# Interface edits in a nanobody modelled against the arginine repressor

Target, the arginine repressor from the Terrabacteria group (possibly a single domain): MTAERLAERTRKIREIISRQSIGTQAELVAALRRRGVRVTQATVSRDIRHLGVVKIHAGRGQPRYGLPDAVREPSPDTAEHLASVFTEFATGVELARDLILVKTVSGGAPPVAQAIDDMRWADVAGTVAGEDTIIVVPRSRGAAQGLRRRLRPLVPR

Starting nanobody (VHH): QVQLVEYGGGSVQAGGYLRLSCVASGSNPGFYAEGWYRQAPGKERELVASIVVGVIKKYADSVKGRFTISRDNAKNTVYLQMNSLKPEDTAVYYCAAELLVGSGSLYWGQGTQVTVSS

Predicted starting complex, target first:
């Protein structure tokens, strides 16, 4: 096979595993076939190794293929960590216009902000942390209400 | 796609009990939050109980001490145990869930009727 065919197959593998929950080589072969790429499972096994594709344990479902670090999805462990840092540090969640403010004890904002970022919620544009306050920037006004609903229950009381 | 189906609704006399269950099916990447809401005729839908990240439980004041939310991880099922039922608890009860991954959208069941007669 030519270098052009390998490069095209590799690009399609990256696209497939980033957009779909693929947990086995057979599933990847089938997904490639739907995109007009006919390969054996042995070829896919070598491609997986070449690309550095890993299995990611996301939630209670079966593991799925992913790319190292760059596309890691949140897991139940990520969510438990978020709850843990909120329990330890967070004192309140407020809606201020279109922004969410998370209040913490002094020095608690950075670890809480990092835990929010690690959730990789699509409706979060970013966070800015001071010492005791985090600004959570929603991507839209509609997102702000959803984010408040997700964050407020994590505050101890 | 995730599908939520409620079971366990029905009619009961005041002081009685019911247990609702919400079974999730379909592709499930994990839940951030799961909960029970209710809507009485002419009223807004209100949160009854929630479980966030599988561990943090919250209850509406009107049901605290009477209702218990719980989860069976193996069955991917959320329960609402409703004790000491009152006529004011009469409503359509909805299961709702939010996935770990995605835009933060809530998924809803179709609802189950709970009627408490005096």
């Amino acid at each position: 096979m030519t270098a052009e065919r390998l490069a095209e197959r590799t690009r399609k593998i990256r696209e497939i595993i980033s957009r779909q929950s693929i947990g086995t080589q057979a599933e990847l072969v089938a997904a490639l076939r739907r995109r007009g790429v006919r390969v054996t499972q042995a070829t896919v096994s070598r491609d997986i190794r070449h690309l550095g594709v890993v299995k990611i344990h996301a939630g209670r479902g079966q593991p799925r293929y992913g790319l190292p670090d760059a596309v890691r999805e949140p897991s139940p462990d990520t969510a438990e960590h978020l709850a843990s840092v909120f329990t330890e540090f967070a004192t309140g969640v407020e809606l201020a216009r279109d922004l969410i403010l998370v209040k913490t004890v002094s020095g608690g904002a950075p670890p809480v902000a990092q835990a929010i970022d690690d959730m990789r919620w699509a409706d979060v544009a970013g966070t800015v942390a001071g010492e005791d306050t985090i600004i959570v920037v929603p991507r839209s006004r509609g997102a702000a209400q959803g984010l408040r609903r997700r964050l407020r229950p994590l505050v101890p009381r | 796609q995730v599908q939520l189906v409620e079971y366990g609704g029905g009619s009961v006399q005041a002081g009685g009990y019911l247990r609702l269950s919400c079974v999730a099916s379909g592709s499930n990447p994990g839940f951030y939050a799961e909960g029970w809401y209710r809507q009485a005729p002419g009223k807004e839908r209100e949160l009854v109980a929630s479980i966030v990240v599988g561990v943090i439980k919250k209850y509406a004041d009107s049901v605290k001490g009477r209702f218990t939310i719980s989860r069976d991880n193996a069955k991917n099922t959320v329960y609402l145990q409703m004790n000491s039922l009152k006529p004011e608890d009469t409503a359509v009860y909805y299961c709702a869930a939010e996935l770990l991954v995605g835009s933060g959208s809530l998924y809803w069941g179709q609802g189950t009727q709970v009627t408490v007669s005096s």

The site comprised a largely nonpolar stretch of the target (Pro74 to Ala79), a patch around Met119 and Trp121, and a helix bearing Arg149, Arg150, Pro153 and Leu154. All three binder CDRs touched it. Residues are numbered sequentially along each chain, not by an antibody scheme.

All structures and changes in binding were computed, and none was checked by experiment. Each mutant was made from, and compared with, the best design so far, called the template.

## V53I and I56L

V53I with I56L weakened the modelled interaction. In CDR2, Ile53 kept valine's contact with target Ala79 and also reached Glu80, while Leu56 lay against target Leu154 as isoleucine had. Binder Tyr32, however, lost contact with target Met119, so these small changes in shape may have disturbed packing elsewhere.

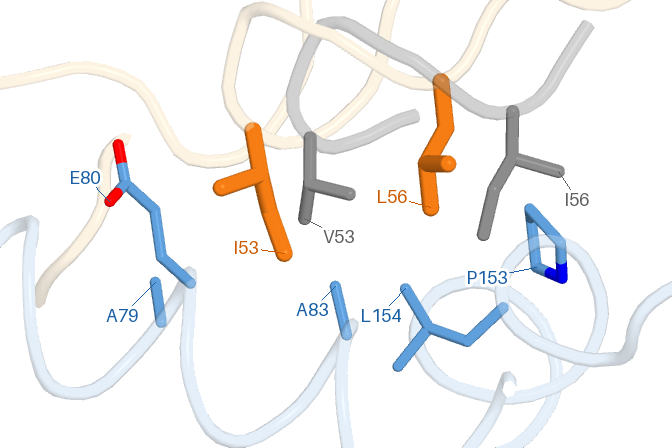
V53I and I56L near target Ala79, Glu80 and Leu154, with old side chains gray, new ones orange and target residues blue. Only one of the repeated predictions is pictured each time, with dashes for its possible hydrogen bonds; a bond that most other predictions lack is treated as absent in the text.

## L100F and V101Y

Predicted affinity fell sharply with L100F and V101Y. In the template, these CDR3 residues covered the target's Pro74, Ser75 and Pro76. The mutant could not be placed reliably, perhaps because two aromatic rings were too bulky for this stretch.

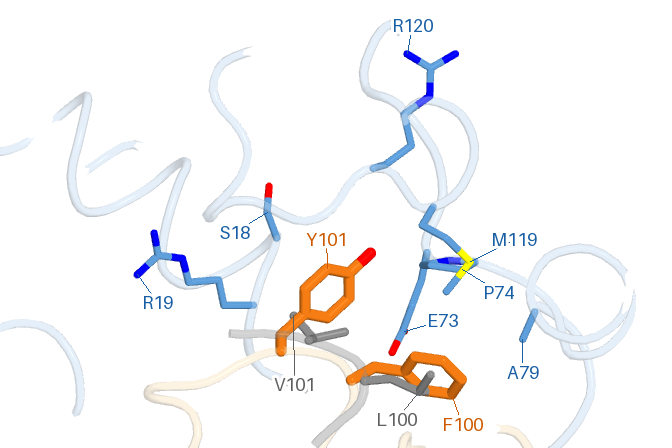
L100F and V101Y with target Glu73, Pro74, Ala79 and Met119.

## Y32E and K58W

The mutant carrying Y32E and K58W was far inferior by the score. Tyr32 in CDR1 had rested against target Met119, Trp121 and Arg150 and hydrogen-bonded to the Arg150 backbone, while Lys58 in CDR2 had touched target Pro153. No dependable binding mode emerged. A charge in largely nonpolar surroundings was a plausible cause, although the large tryptophan may have contributed.

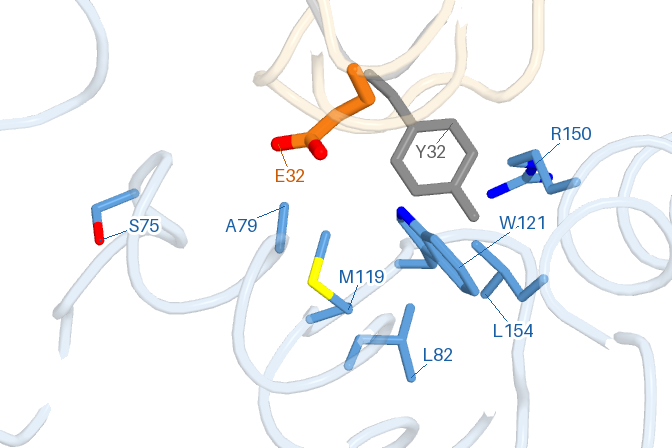
Y32E, laid onto the template's pose, among target Met119, Trp121 and Arg150.

## Y32F and V101S

With Y32F and V101S, the modelled interaction became stronger. Phe32 lacked tyrosine's hydroxyl and its hydrogen bond, but kept the contacts with target Met119, Trp121 and Arg150 and added Leu82 and Leu154. Ser101 only grazed target Glu73, Pro74 and Trp121, whereas valine had sat against Pro74.

The pose shifted, and binder Leu100 and Gly102 gained backbone hydrogen bonds to target Trp121 and Arg150, respectively. A fully nonpolar ring may have suited the pocket better, and the smaller serine may have let CDR3 settle, but their effects were not separated. This mutant became the template.

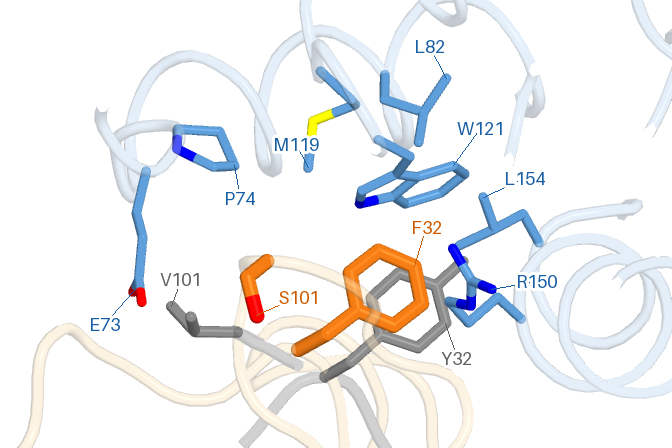
Y32F and V101S with target Pro74, Leu82, Met119, Trp121, Arg150 and Leu154.

## K58N and G104A

K58N combined with G104A lowered predicted affinity. Asn58 gave up lysine's packing on target Pro153 and replaced a close approach to the like-charged Arg157 with a hydrogen bond. Ala104 in CDR3 retained glycine's backbone hydrogen bond to target Arg149, added one to Asp123 and touched Gly146. Binder Ser101 and Ser103 also gained contacts.

These mostly favorable changes did not explain the decline, unless the lost Pro153 contact outweighed them. The template was retained.

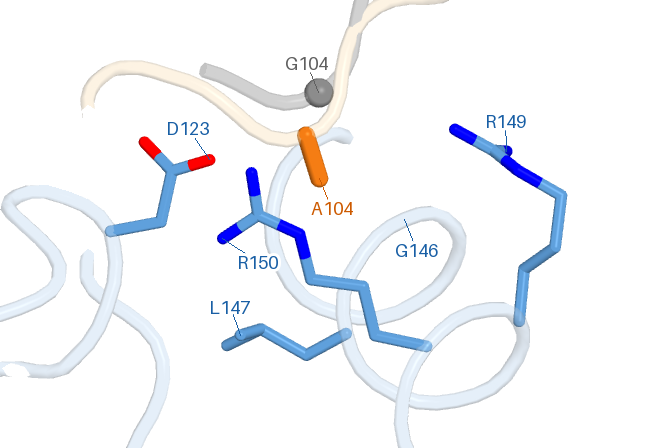
G104A beside target Asp123, Gly146 and Arg149.

## V53S and S101D

The edits V53S and S101D made the modelled interaction much weaker, and the binder's position became uncertain. Serine removed the nonpolar group that had met target Ala79. Aspartate put a negative charge where Ser101 had brushed target Glu73, so repulsion was another possible cause.

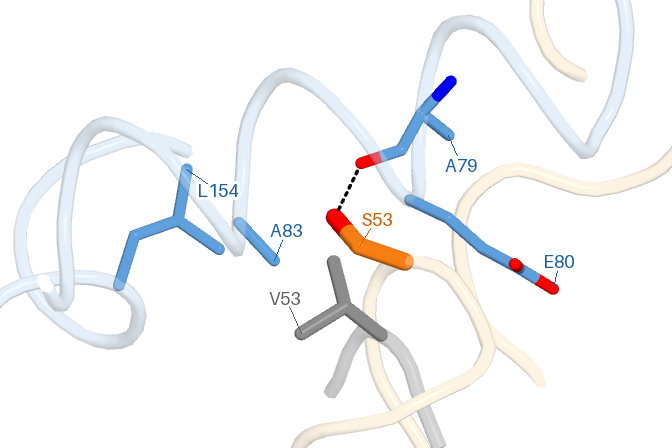
V53S near target Ala79, Glu80 and Ala83.

## S27E and F32Q

S27E with F32Q proved markedly inferior by the score and gave no trustworthy complex. Ser27 in CDR1 had made no consistent target contact, whereas Phe32 had been surrounded by target Leu82, Met119, Trp121, Arg150 and Leu154. Replacing that ring with a flexible, polar amide was therefore the likelier cause.

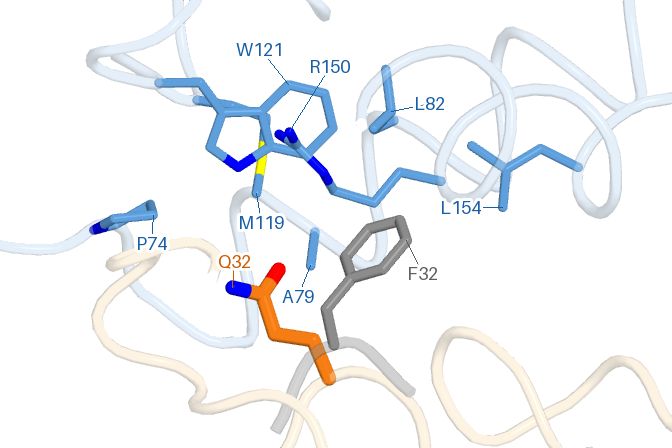
F32Q, superimposed on the template's pose, with target Leu82, Met119, Trp121 and Leu154.

## S27E and F32E

Pairing S27E with F32E also caused a steep fall in predicted affinity. Again the binder could not be positioned with confidence. Glutamate might in principle pair with target Arg150, but that apparently could not make up for the ring's nonpolar packing. An effect of the shared S27E edit could not be excluded.

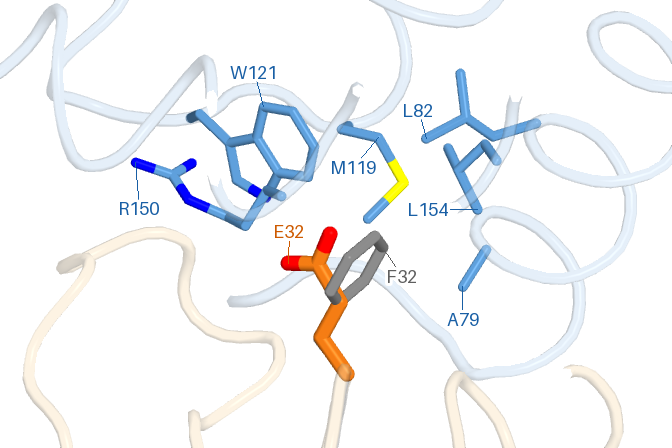
F32E, placed on the template's pose, near target Met119, Trp121 and Arg150.

## P29V and V53Q

The modelled interaction weakened greatly after P29V and V53Q, leaving no well-defined pose. Pro29 had no persistent contact with the target, but its rigid ring may have shaped CDR1. Glutamine put a longer, polar side chain where Val53 had met the methyl group of target Ala79, probably a poor match.

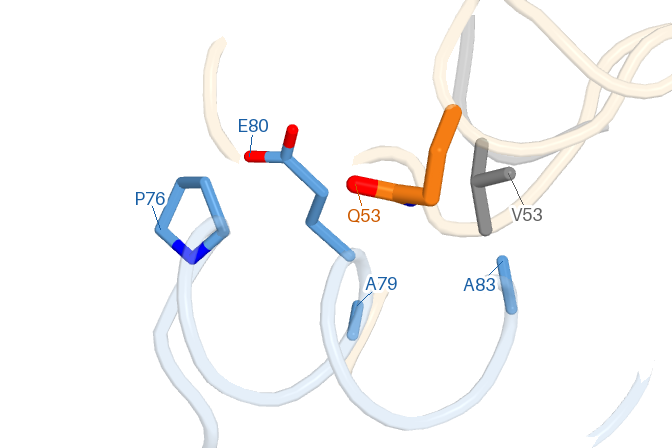
V53Q beside target Pro76, Ala79 and Glu80.

## E98R and L100V

For E98R with L100V, predicted affinity dropped a long way. Glu98 in CDR3 had formed salt bridges with target Arg149 and Arg150, and an arginine there would be expected to repel both. Valine also shortened the side chain with which Leu100 had spanned target Pro74 to Pro76. The mutant had no reliable pose in which to distinguish these effects.

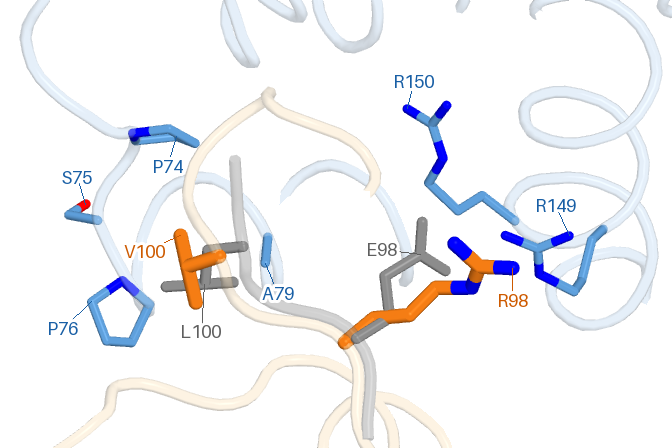
E98R and L100V, overlaid on the template's pose, with target Pro74, Pro76, Arg149 and Arg150.

## F32V and E98I

F32V and E98I yielded a mutant far inferior to the template by the score. Its binding mode remained unresolved. Valine was nonpolar but probably too small to fill the pocket around target Met119 and Trp121, and isoleucine could not form the salt bridges to target Arg149 and Arg150. Either loss might have sufficed.

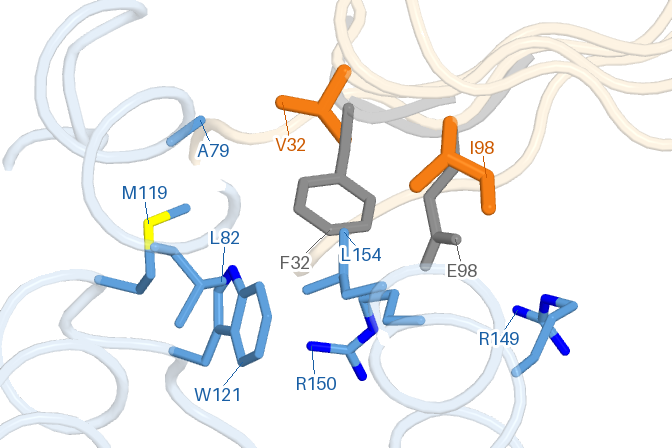
F32V and E98I, laid onto the template's pose, with target Met119, Trp121, Arg149 and Arg150.

## L100M and G104I

Introducing L100M and G104I left the modelled interaction weaker. Met100 kept the contact with target Pro74 and the backbone hydrogen bond to Trp121, but exchanged Ser75 and Pro76 for Ala79 and Met119. Ile104 pressed against target Asp123, Gly146, Leu147 and Arg150, and its backbone bonded to Asp123 instead of Arg149.

Elsewhere, binder Leu99 and Ser101 gained contacts, while Val52 lost target Pro153 and Gly102 lost its bond to Arg150. The larger residue at 104 may have displaced the binder, although methionine could equally have been responsible.

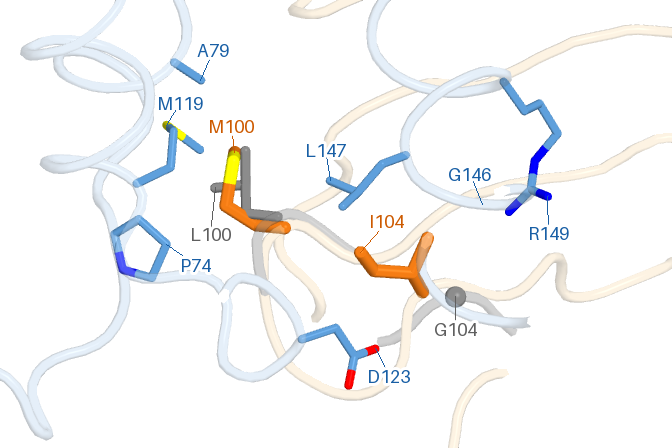
L100M and G104I with target Pro74, Ala79, Met119, Asp123 and Gly146.

## F32Q and G102M

Predicted affinity was much lower with F32Q and G102M, and no convincing pose was found. Methionine may have restricted the backbone at Gly102, which had hydrogen-bonded to target Arg150. Glutamine at 32 had now accompanied a large loss with two different partner edits, supporting the inference that the ring mattered.

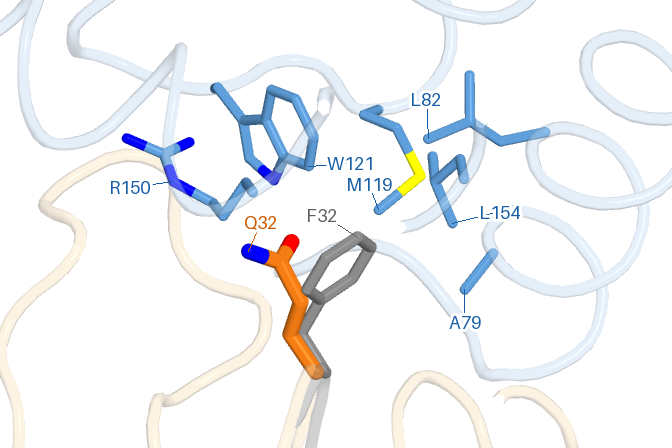
F32Q, set on the template's pose, among target Leu82, Met119, Trp121 and Arg150.

## E98D and G104A

Predicted affinity rose with E98D and G104A. The shorter Asp98 preserved the salt bridges to target Arg149 and Arg150. Ala104 kept the backbone hydrogen bond to target Arg149, added one to Asp123, and packed against Gly146 and Arg150. Binder Leu99 and Ser103 gained backbone bonds to Arg150 as Gly102 lost its own, and Ser101 settled against target Pro74.

The shorter acid may have drawn CDR3 closer to the helix. Because G104A had also appeared in a weaker mutant, with K58N, its own contribution remained uncertain. Both edits were carried into the new template.

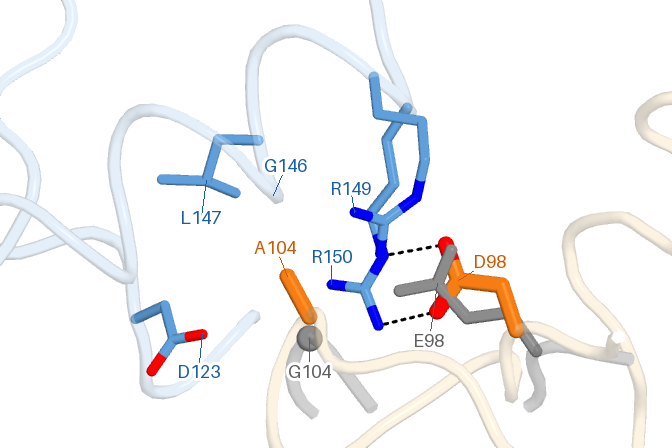
G104A and E98D with target Asp123, Gly146, Arg149 and Arg150.

## V55I and I56V

The V55I and I56V mutant was inferior by the score. In CDR2, Ile55 reached target Glu80, where valine had made no lasting contact, but the shorter Val56 only skimmed target Pro153 and Leu154. Binder Phe32 also lost Leu154, although Gly102 regained its bond to Arg150. Poorer coverage of Leu154 was a plausible explanation, and the template stayed unchanged.

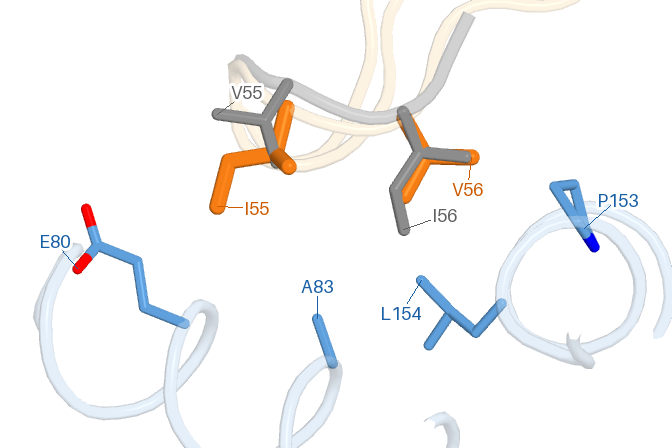
I56V and V55I near target Glu80, Pro153 and Leu154.

## The best design

The best design carried Y32F, E98D, V101S and G104A. It was far superior to the starting nanobody by the score, and its interface was predicted with moderate confidence.

Final sequence: QVQLVEYGGGSVQAGGYLRLSCVASGSNPGFFAEGWYRQAPGKERELVASIVVGVIKKYADSVKGRFTISRDNAKNTVYLQMNSLKPEDTAVYYCAADLLSGSASLYWGQGTQVTVSS

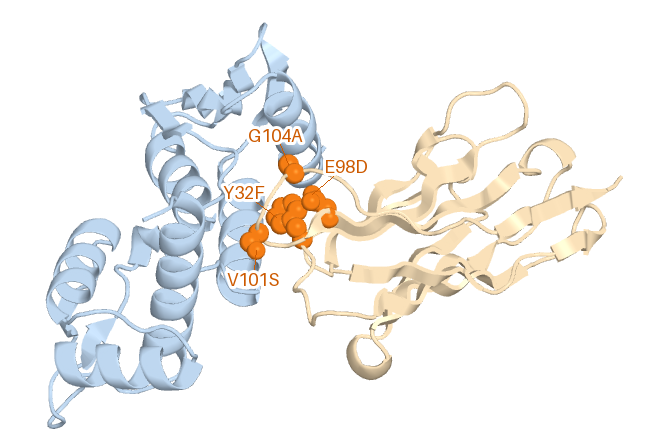
The whole final complex, with the target pale blue, the binder pale orange and side chains that differ from the start as orange spheres.

## What the predictions favored at this site

Binder positions 32 and 98 appeared to anchor the interface, although all edits were tested in pairs. At 32, the predictions favored an aromatic ring, with phenylalanine contacting target Ala79, Leu82, Met119, Trp121, Arg150 and Leu154. At 98, they favored an acid facing target Arg149 and Arg150, aspartate in the best design.

The rest of CDR3 fared best with Leu100 across target Pro74 to Pro76, Leu106 against Arg149, and small residues from 101 to 104, where backbone hydrogen bonds reached Asp123, Arg149 and Arg150. In CDR2, the favored arrangement kept Val53 on target Ala79, Ile56 on Leu154, and Val52 and Lys58 on Pro153.

The changes to avoid, judging by the largest predicted losses, were polar, charged or small residues at 32, removal of the acid at 98, polar residues at 53, and paired aromatics at 100 and 101. Added contacts alone were a poor guide, since several mutants gained them while their predicted affinity fell.